# Tuning a minibinder against a GAF and ANTAR domain protein

The target is a GAF and ANTAR domain-containing protein from Actinomycetes. Its binding site combines an exposed β-strand edge, a neighbouring helix with a largely hydrophobic face, and a stretch near the N-terminus.

Target sequence: MTPARSSRVVGRREGPCYDAIDREPVLVANELRHDQRWPRYVPRAVAQGVKAQMGLRLFIEQETLGGLNLYSTQTDTIDPHLQHLAELFATHAALALGKARRIEDLTTALQTRKVIGQALGIVMERYQLDEDRAFQFMVRVSSHTNVKLRDIAQELVDQANSPKKRRTDA

Starting binder, 65 residues: HKSRFKFKEKKSEDNSFKLLLLEEDENKEKIIMSITIFDEDKPEKSFKVLKKLFKRFIKELEKEQ

This is the structural model for those sequences.
Amino acid sequence: MTPARSSRVVGRREGPCYDAIDREPVLVANELRHDQRWPRYVPRAVAQGVKAQMGLRLFIEQETLGGLNLYSTQTDTIDPHLQHLAELFATHAALALGKARRIEDLTTALQTRKVIGQALGIVMERYQLDEDRAFQFMVRVSSHTNVKLRDIAQELVDQANSPKKRRTDA
Amino acid sequence: HKSRFKFKEKKSEDNSFKLLLLEEDENKEKIIMSITIFDEDKPEKSFKVLKKLFKRFIKELEKEQ
């Protein structure tokens, strides 16, 4: 027996797309008004004119990036040719999203190294410390405050770019 | 025969984002497709990529009609 993910099914996270994410990579719900799998979702979708729906998992290798829904408002079924096109689109979208996310991850990593290096220079100059001692200073502040090193560094850089910091009652 | 499609971007619960593809028909909007992206800090780039792919998908749909 698989335990239910109650935090995911509370409220708005139900429907063919979310079930495709959790259970099957492709899921088709024809004659949606008669489907009992999603008692909170179905009435809203039917009210918007949805008669059939297809949910697809967007994934690359072992990473799920999201989900895709395709809707039919004119027929009680999703045409098989349209199902094929949706699967092809989902494959291309997942690849493109995975590439874009990988580029963003690299950019974020470079920005983190940049901001830490900038903060090191500020600490070295401000407190007359060499690089090693300046780094240990920042690590110690991070540990004491339970704030990530990147965020400590970002605060230092932000202060240097905008040295005025006001705690005023408006 | 102009494009009758438009996009809407939405922030969903739990740090996820949606891109909706809508078809306009007689001043009425119908959602044709939606994509939900999970755990995305900066969705703007992902939306740009997805919109580009949606436009190619729409062209394929129009050719089959």
């Amino acid at each position: 027996m698989t335990p239910a993910r109650s935090s995911r099914v509370v409220g708005r996270r139900e429907g063919p797309c979310y079930d495709a994410i959790d259970r099957e990579p492709v899921l088709v719900a024809n004659e949606l008004r008669h489907d009992q799998r999603w008692p909170r979702y179905v009435p809203r979708a039917v009210a918007q004119g949805v008669k059939a729906q297809m949910g697809l998992r967007l994934f690359i290798e072992q990473e799920t990036l999201g989900g895709l829904n395709l809707y039919s408002t004119q027929t009680d079924t999703i045409d098989p040719h349209l199902q094929h096109l949706a699967e092809l689109f989902a494959t291309h979208a997942a690849l493109a999203l995975g590439k874009a996310r990988r580029i963003e991850d690299l950019t974020t990593a470079l920005q983190t190294r940049k901001v830490i290096g900038q903060a090191l220079g500020i600490v070295m100059e401000r407190y007359q410390l060499d690089e090693d001692r300046a780094f240990q200073f920042m690590v110690r502040v991070s540990s004491h405050t339970n704030v990530k090193l990147r965020d400590i560094a970002q605060e230092l850089v932000d202060q240097a770019n905008s040295p005025k910091k006001r705690r005023t009652d408006a | 025969h102009k494009s009758r499609f438009k996009f809407k971007e939405k922030k969903s619960e739990d740090n996820s984002f949606k891109l909706l593809l809508l078809e306009e028909d007689e001043n009425k909007e119908k959602i044709i497709m939606s994509i939900t992206i999970f755990d995305e800090d900066k969705p703007e780039k992902s939306f740009k990529v997805l919109k580009k792919l949606f436009k190619r998908f729409i062209k394929e749909l129009e050719k089959e009609q």

All structures and binding effects here are computed estimates that would need testing in the laboratory.

The binder's third strand pairs with the target's strand through backbone hydrogen bonds to Leu65, Gly67, Asn69 and Tyr71. The binder's helix lies against the target's Leu85, Phe89, Ala93, Ala96 and Leu97. Each design below mutates the template, meaning the best binder so far, and is compared with it.

## The paired strand and its surroundings

Design 1, p.Ser46Ala + p.Leu50Met, alters two helix residues: Ser46 grazes the target's Leu97, and Leu50 rests against it. The predicted affinity is essentially unaltered, so the template stays. Ala46 still only grazes Leu97, while Met50 reaches the target's Ala93 as well. Exchanging one long hydrophobic side chain for another seems tolerated here.

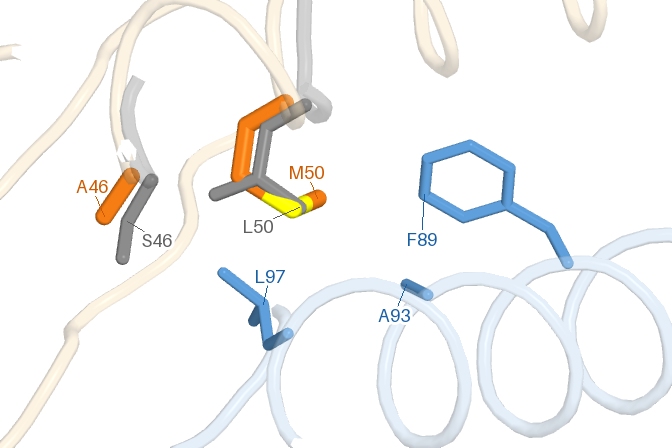
The p.Leu50Met and p.Ser46Ala mutations near target Phe89, Ala93 and Leu97, with old side chains gray, new ones orange and target residues blue. Each close-up shows one of several predicted models, with close polar atoms joined by dashes; the description keeps to bonds found in a majority of the models.

Design 2 is p.Met33Phe + p.Phe54Leu. Met33, on the paired strand, touches the target's Leu68 and Phe89, and Phe54 meets Phe89 from the helix. The change is neutral for predicted binding and is not kept. Phe33 trades Phe89 for the target's Leu70, and Leu54 holds on to Phe89, so hydrophobic coverage is probably just rearranged.

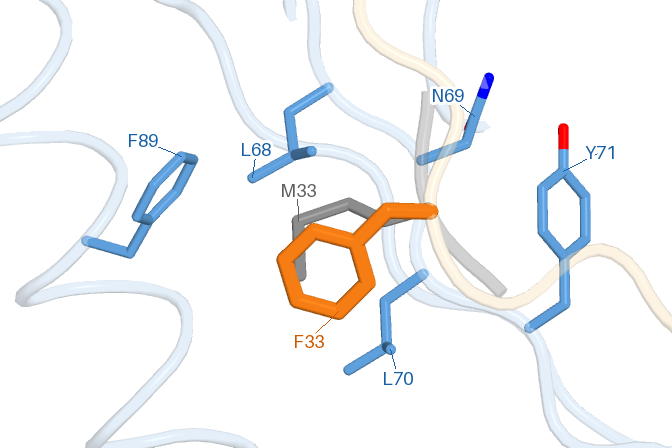
The p.Met33Phe mutation beside target Leu68, Leu70 and Phe89.

Design 3 makes one mutation, p.Phe38Leu, at the end of the paired strand. Phe38 lies against the target's Tyr18, Ile21, Leu65 and Gly66. With leucine in place, the binder is predicted to outperform the template and replaces it. Leu38 gives up Tyr18 but retains the other contacts and the backbone hydrogen bonds to target Leu65 and Arg101. Binder Leu50 now also reaches target Ala93. The smaller side chain may let the binder settle more comfortably.

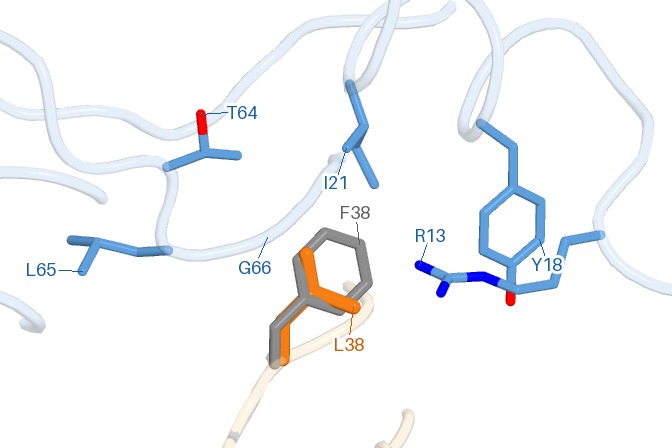
The p.Phe38Leu mutation among target Tyr18, Ile21, Leu65 and Gly66.

Design 4, p.Asp14Gly, changes a loop residue that forms a salt bridge with the target's Arg13. Here the computed call is that binding is down, and the mutation is dropped. Gly14 makes no lasting contact, and binder Ser34 loses its hold on target Tyr71. Removing the charge pair and loosening the loop could both contribute.

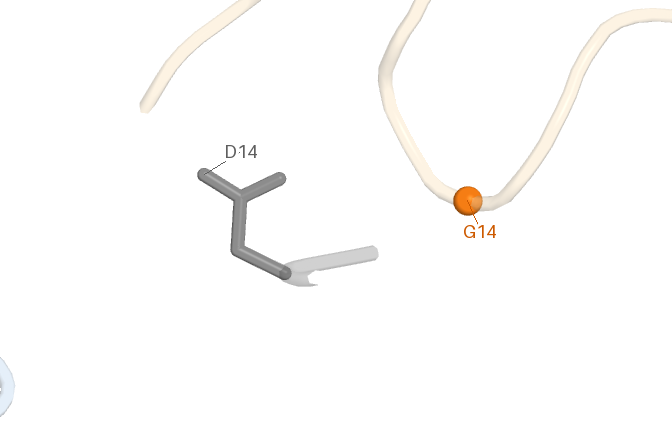
The p.Asp14Gly mutation, with the template overlaid and no target residue near enough to show.

Design 5 is p.Thr36Ile + p.Arg56Glu. Thr36 makes a backbone hydrogen bond to the target's Gly67, while Arg56, on the helix, has no stable target contact. The predicted consequence is weakened binding, so the template stands. The binder docks differently, with Ile36 merely brushing the target's Tyr71 and Thr73 and Glu56 touching nothing. This design alone cannot say which mutation displaces it.

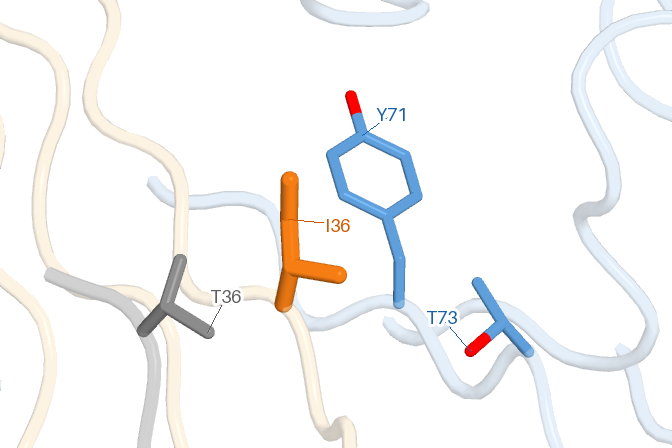
The p.Thr36Ile mutation near target Tyr71 and Thr73, with the template overlaid.

## The helix face and the N-terminal side

Design 6 is p.Lys18Leu + p.Phe57Leu. Lys18, on the second strand, skims the target's Tyr18, and Phe57 covers the target's Leu85, Leu88 and Phe89. This pair tends to worsen modelled binding and is set aside. The binder again shifts position, and neither leucine keeps a contact. Because the whole arrangement changes, the result says little about either position separately.

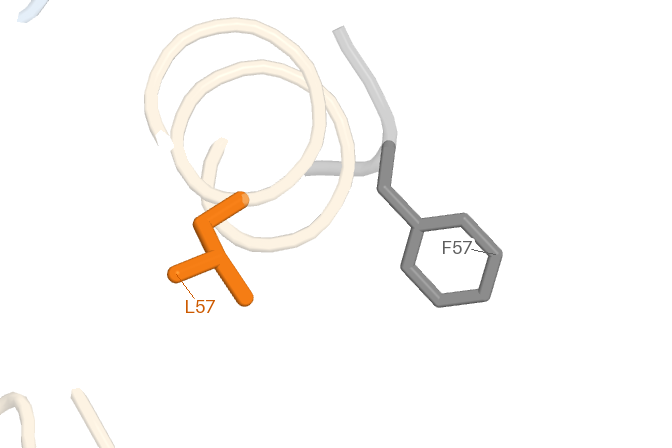
The p.Phe57Leu mutation, with the template overlaid and no target residue in range.

Design 7 is p.Leu38Phe + p.Leu50Val. Leu38 sits against the target's Ile21, Leu65 and Gly66, and Leu50 spans the target's Ala93 and Leu97. Predicted affinity is severely compromised, and neither mutation is kept. Phe38 adds target Val9, but Val50 no longer reaches Ala93, and binder Glu40 loses its salt bridge to target Arg101. Restoring phenylalanine undoes the earlier gain. Valine, shorter than leucine and less suited to helices, probably adds to the cost.

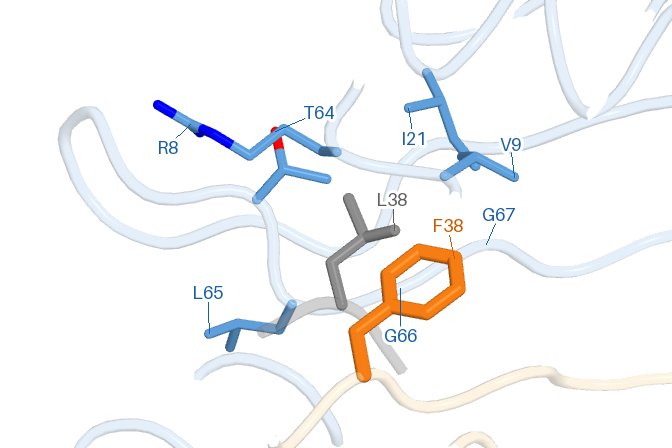
The p.Leu38Phe mutation beside target Val9, Ile21, Leu65 and Gly66.

Design 8 is p.Glu13Ile + p.Val49Ile. Glu13, on the first strand, pairs with the target's Arg12, and Val49 touches the target's Ala96. The change hurts predicted binding and is discarded. Ile49 extends to target Leu97, but Ile13 has no partner, and the hydrogen bond from binder Ser34 to target Tyr71 disappears. A greasy residue may suit this polar spot poorly, or the bulkier Ile49 may nudge the helix.

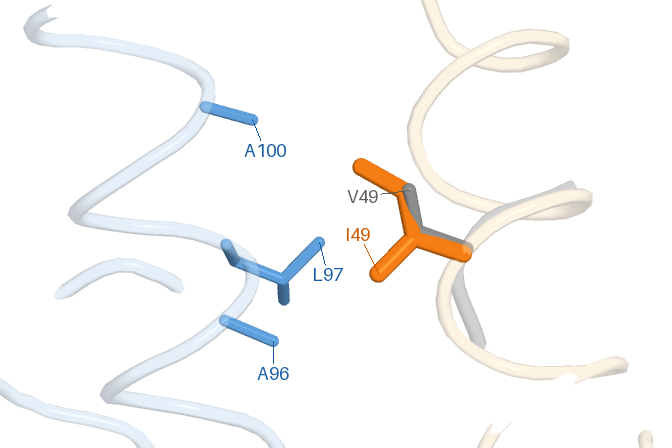
The p.Val49Ile mutation against target Ala96, Leu97 and Ala100.

Design 9 is p.Ser12Leu + p.Thr36Ile. Ser12, on the first strand, has no regular contact, and Thr36 bonds to target Gly67 through its backbone. With both mutations in place, the binder outperforms the template in the prediction and takes its place. Ile36 keeps that bond and packs against the target's Cys17 and Tyr18, while Leu12 lightly touches Tyr18. Isoleucine preserves threonine's strand-friendly branching and adds hydrophobic surface, a plausible source of the gain, though Leu12 may share the credit. The loss in design 5 may therefore stem from Glu56 or from that particular combination.

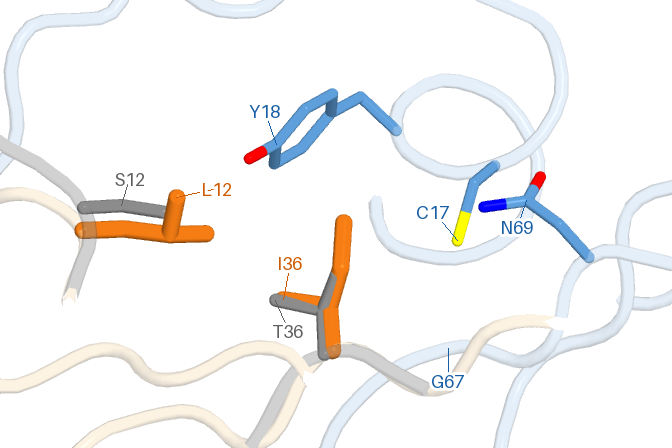
The p.Thr36Ile and p.Ser12Leu mutations near target Cys17, Tyr18 and Gly67.

Design 10 is p.Glu13Gln + p.Phe57Met. Glu13 forms its salt bridge with target Arg12, and Phe57 lies on target Leu85 and Phe89. The call for predicted binding is flat, leaving the template unchanged. Gln13 only brushes the target's Arg12 and Arg13, and Met57 retains just Phe89. The salt bridge thus seems dispensable, and its loss alone is unlikely to explain design 8.

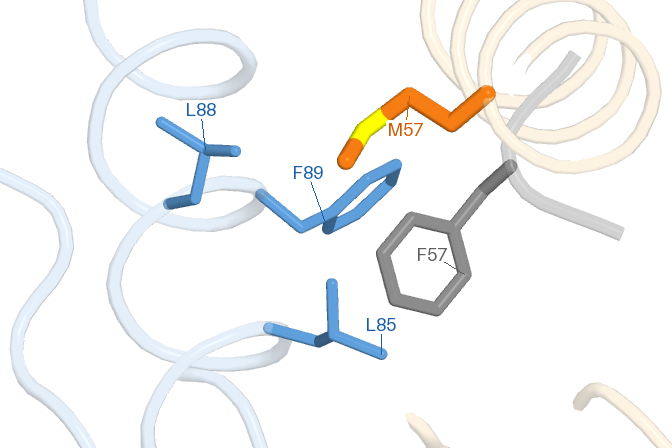
The p.Phe57Met mutation beside target Leu85, Leu88 and Phe89.

Design 11, p.Lys10Glu, reverses the charge of a first-strand residue with no stable target contact. The expected consequence is preserved binding, and the mutation is not adopted. Glu10 finds no partner either, which probably explains the indifference, although binder Ser16 loses a hydrogen bond to target Arg13.

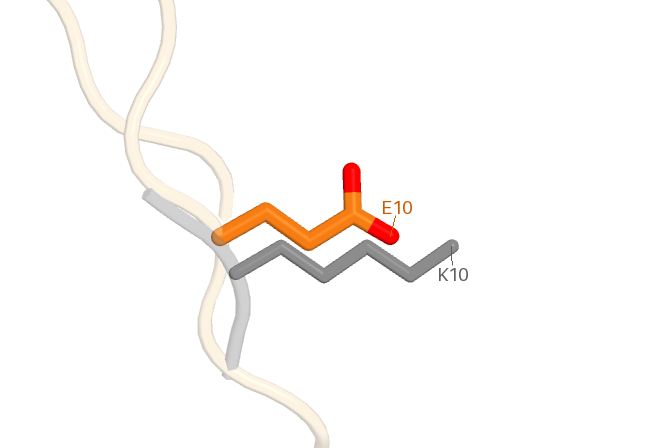
The p.Lys10Glu mutation, with no target residue close enough to draw.

Design 12 is p.Leu38Ala + p.Leu50Ile, replacing the leucine against target Ile21, Leu65 and Gly66 and the one against target Ala93 and Leu97. The pair tends to worsen predicted binding and is dropped. Ile50 keeps both contacts, whereas Ala38 retains only its backbone hydrogen bonds. Lost packing at position 38 is the likelier cause. Together with design 3, this suggests that alanine is too small there and phenylalanine larger than ideal.

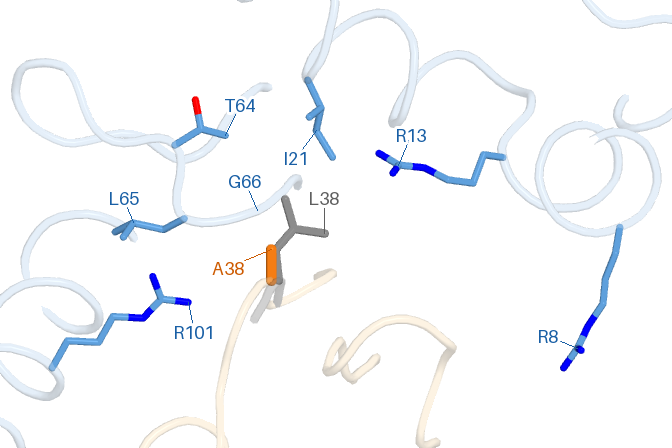
The p.Leu38Ala mutation near target Ile21, Leu65, Gly66 and Arg101.

## The helix tip and the rim

Design 13, p.Glu60Gln, removes a charge from a helix residue that makes no lasting target contact. Computed affinity is unaltered, and the template stays. Gln60 is similar in size and equally unengaged, so the target probably senses little difference.

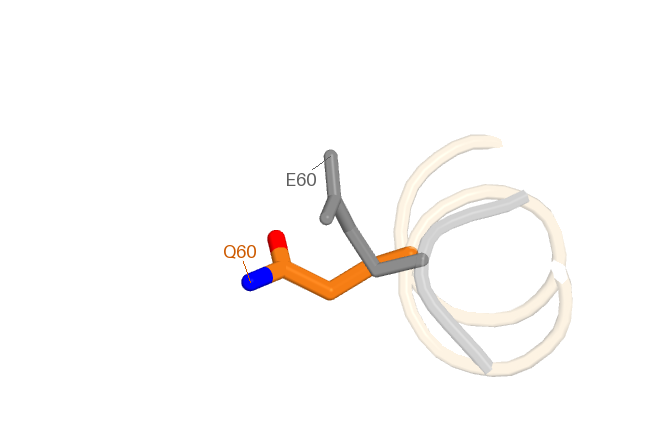
The p.Glu60Gln mutation, with no target residue nearby to show.

Design 14 is p.Ile31Val + p.Leu61Met. Ile31, early in the paired strand, leans on the target's Tyr71, and Leu61 just reaches the target's Leu85 from the helix. The change is neutral for modelled binding and is not carried forward. Val31 keeps Tyr71 and Met61 meets Leu85 more fully, while binder Lys45 loses a salt bridge to target Glu104. These conservative swaps may be individually minor or may cancel.

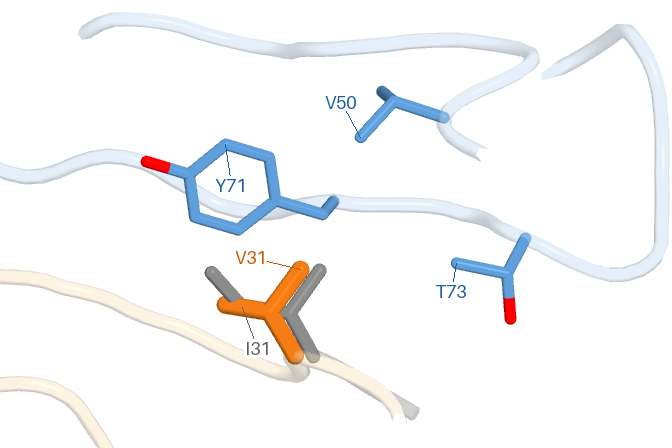
The p.Ile31Val mutation beside target Val50, Tyr71 and Thr73.

Design 15 is p.Leu21Gln + p.Glu40Met. Leu21, on the second strand, does not engage the target, while Glu40, in the loop after the paired strand, forms a salt bridge with target Arg101. With these in place, the binder is predicted to fall far below the template, which stays. It docks in another way, with Gln21 against target Ser6 and Met40 against target Leu82. Losing the charge pair may unmoor the loop, but a polar residue at 21 could also disturb the binder's own fold.

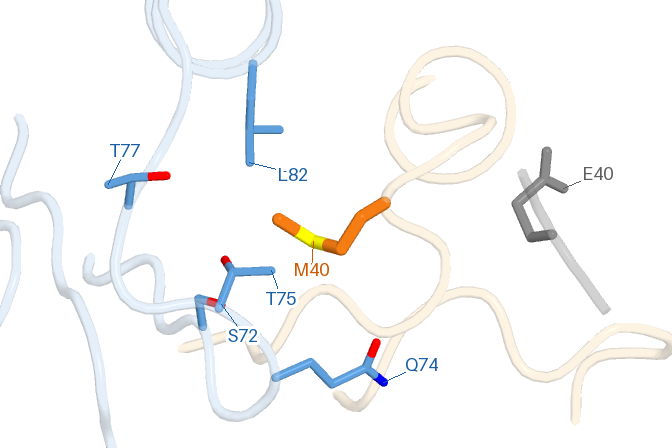
The p.Glu40Met mutation near target Gln74, Thr77 and Leu82, with the template overlaid.

Design 16 is p.Phe57Trp + p.Glu64Gln. Phe57 contacts target Leu85 and Phe89, and Glu64, at the helix tip, grazes target His81. The computed call is that binding is flat, so the template remains. Trp57 touches only Phe89, and Gln64 makes no persistent contact. The larger ring apparently adds no useful packing.

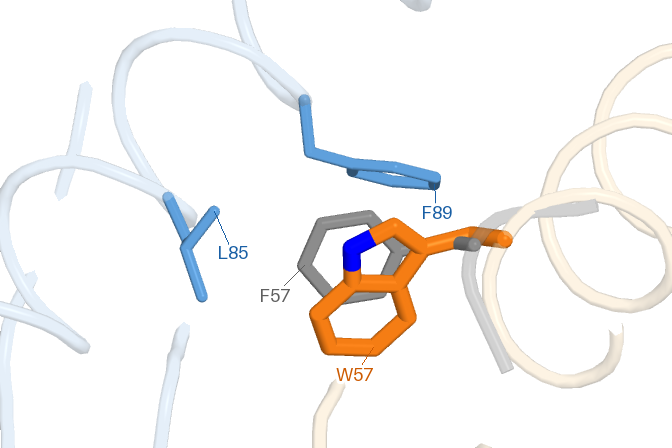
The p.Phe57Trp mutation beside target Leu85 and Phe89.

Design 17, p.Phe57Leu + p.Glu64Met, revisits the same residues, Phe57 on target Leu85 and Phe89 and Glu64 at the edge of target His81. The predicted consequence is strengthened binding, and this becomes the template. Leu57 keeps both partners, and Met64 packs against His81. Both residues suit a helix, and methionine's flexible nonpolar chain may cover the histidine ring better than glutamate does, but their contributions cannot be separated. Leucine at 57 is evidently acceptable here, which points to Leu18 or the different context as the trouble in design 6.

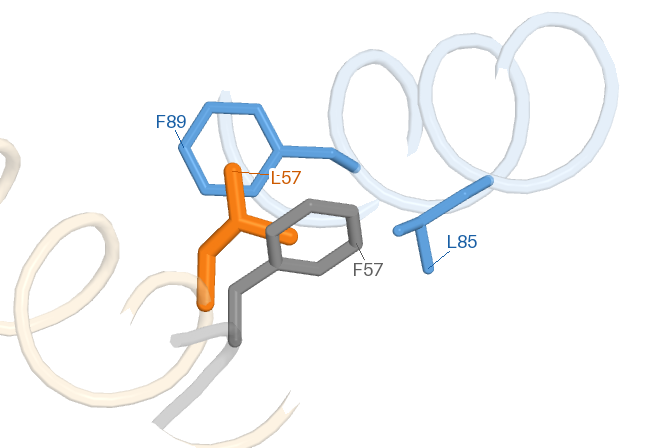
The p.Phe57Leu mutation beside target Leu85 and Phe89.

Design 18 is p.Leu22Trp + p.Asp41Glu, changing a second-strand residue and a loop residue, neither in steady contact with the target. The pair tends to worsen predicted binding and is not kept. The new side chains stay clear of the target too, and a few hydrophobic contacts even appear elsewhere, so the contacts do not explain the loss.

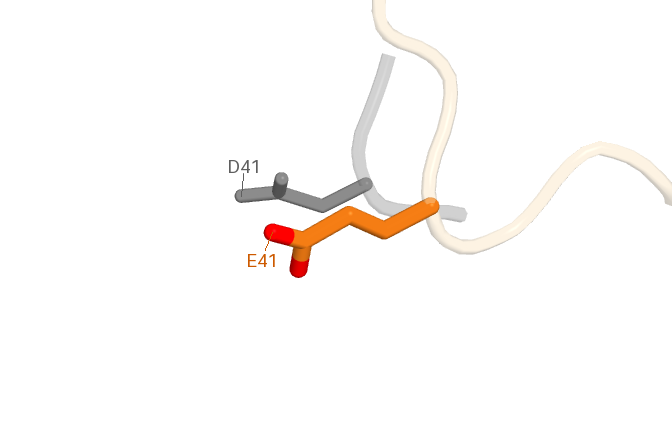
The p.Asp41Glu mutation, with no target residue in range.

## The whole interface

The best binder is design 17, carrying p.Ser12Leu + p.Thr36Ile + p.Phe38Leu + p.Phe57Leu + p.Glu64Met. It is predicted to bind far better than the starting design, and its interface is modelled with confidence.

Final sequence: HKSRFKFKEKKLEDNSFKLLLLEEDENKEKIIMSIIILDEDKPEKSFKVLKKLFKRLIKELEKMQ

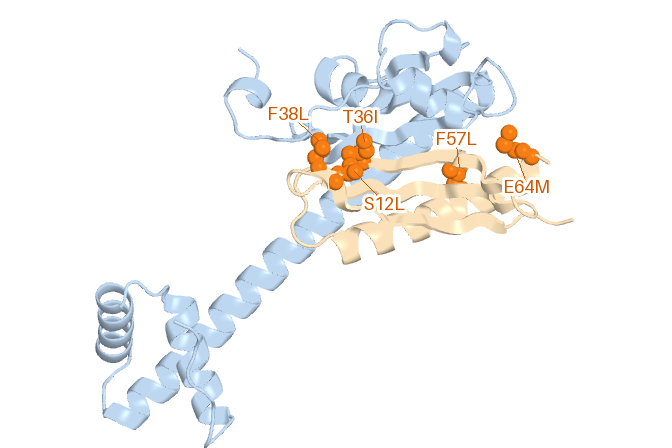
The final complex, with the target pale blue, the binder pale orange and side chains that differ from the start as orange spheres.

The predictions favor a binder that pairs with the target's strand through the backbones of its residues 32, 34, 36 and 38, with Ser34 also bonding to target Asn69 and Tyr71. Along that strand, they favor hydrophobic residues at 31 and 33, isoleucine at 36 against target Cys17 and Tyr18 (alongside binder Leu12), and leucine at 38 against target Ile21 and Leu65.

On the binder's helix, they favor nonpolar side chains at 49, 50, 53, 54, 57 and 61, covering the target from Leu85 to Leu97. Leucine suits 50, and leucine at 57 does well together with methionine at 64, which meets target His81. At the rim, binder Glu40 facing target Arg101 and binder Asp14 in its loop appear worth keeping.

The predictions argue against phenylalanine at 38 and glycine at 14 and, less surely because they come in pairs, against alanine at 38, valine at 50 and methionine at 40. Mutations away from the contact surface also call for care, since none brings a predicted gain alone and several accompany a displaced binder.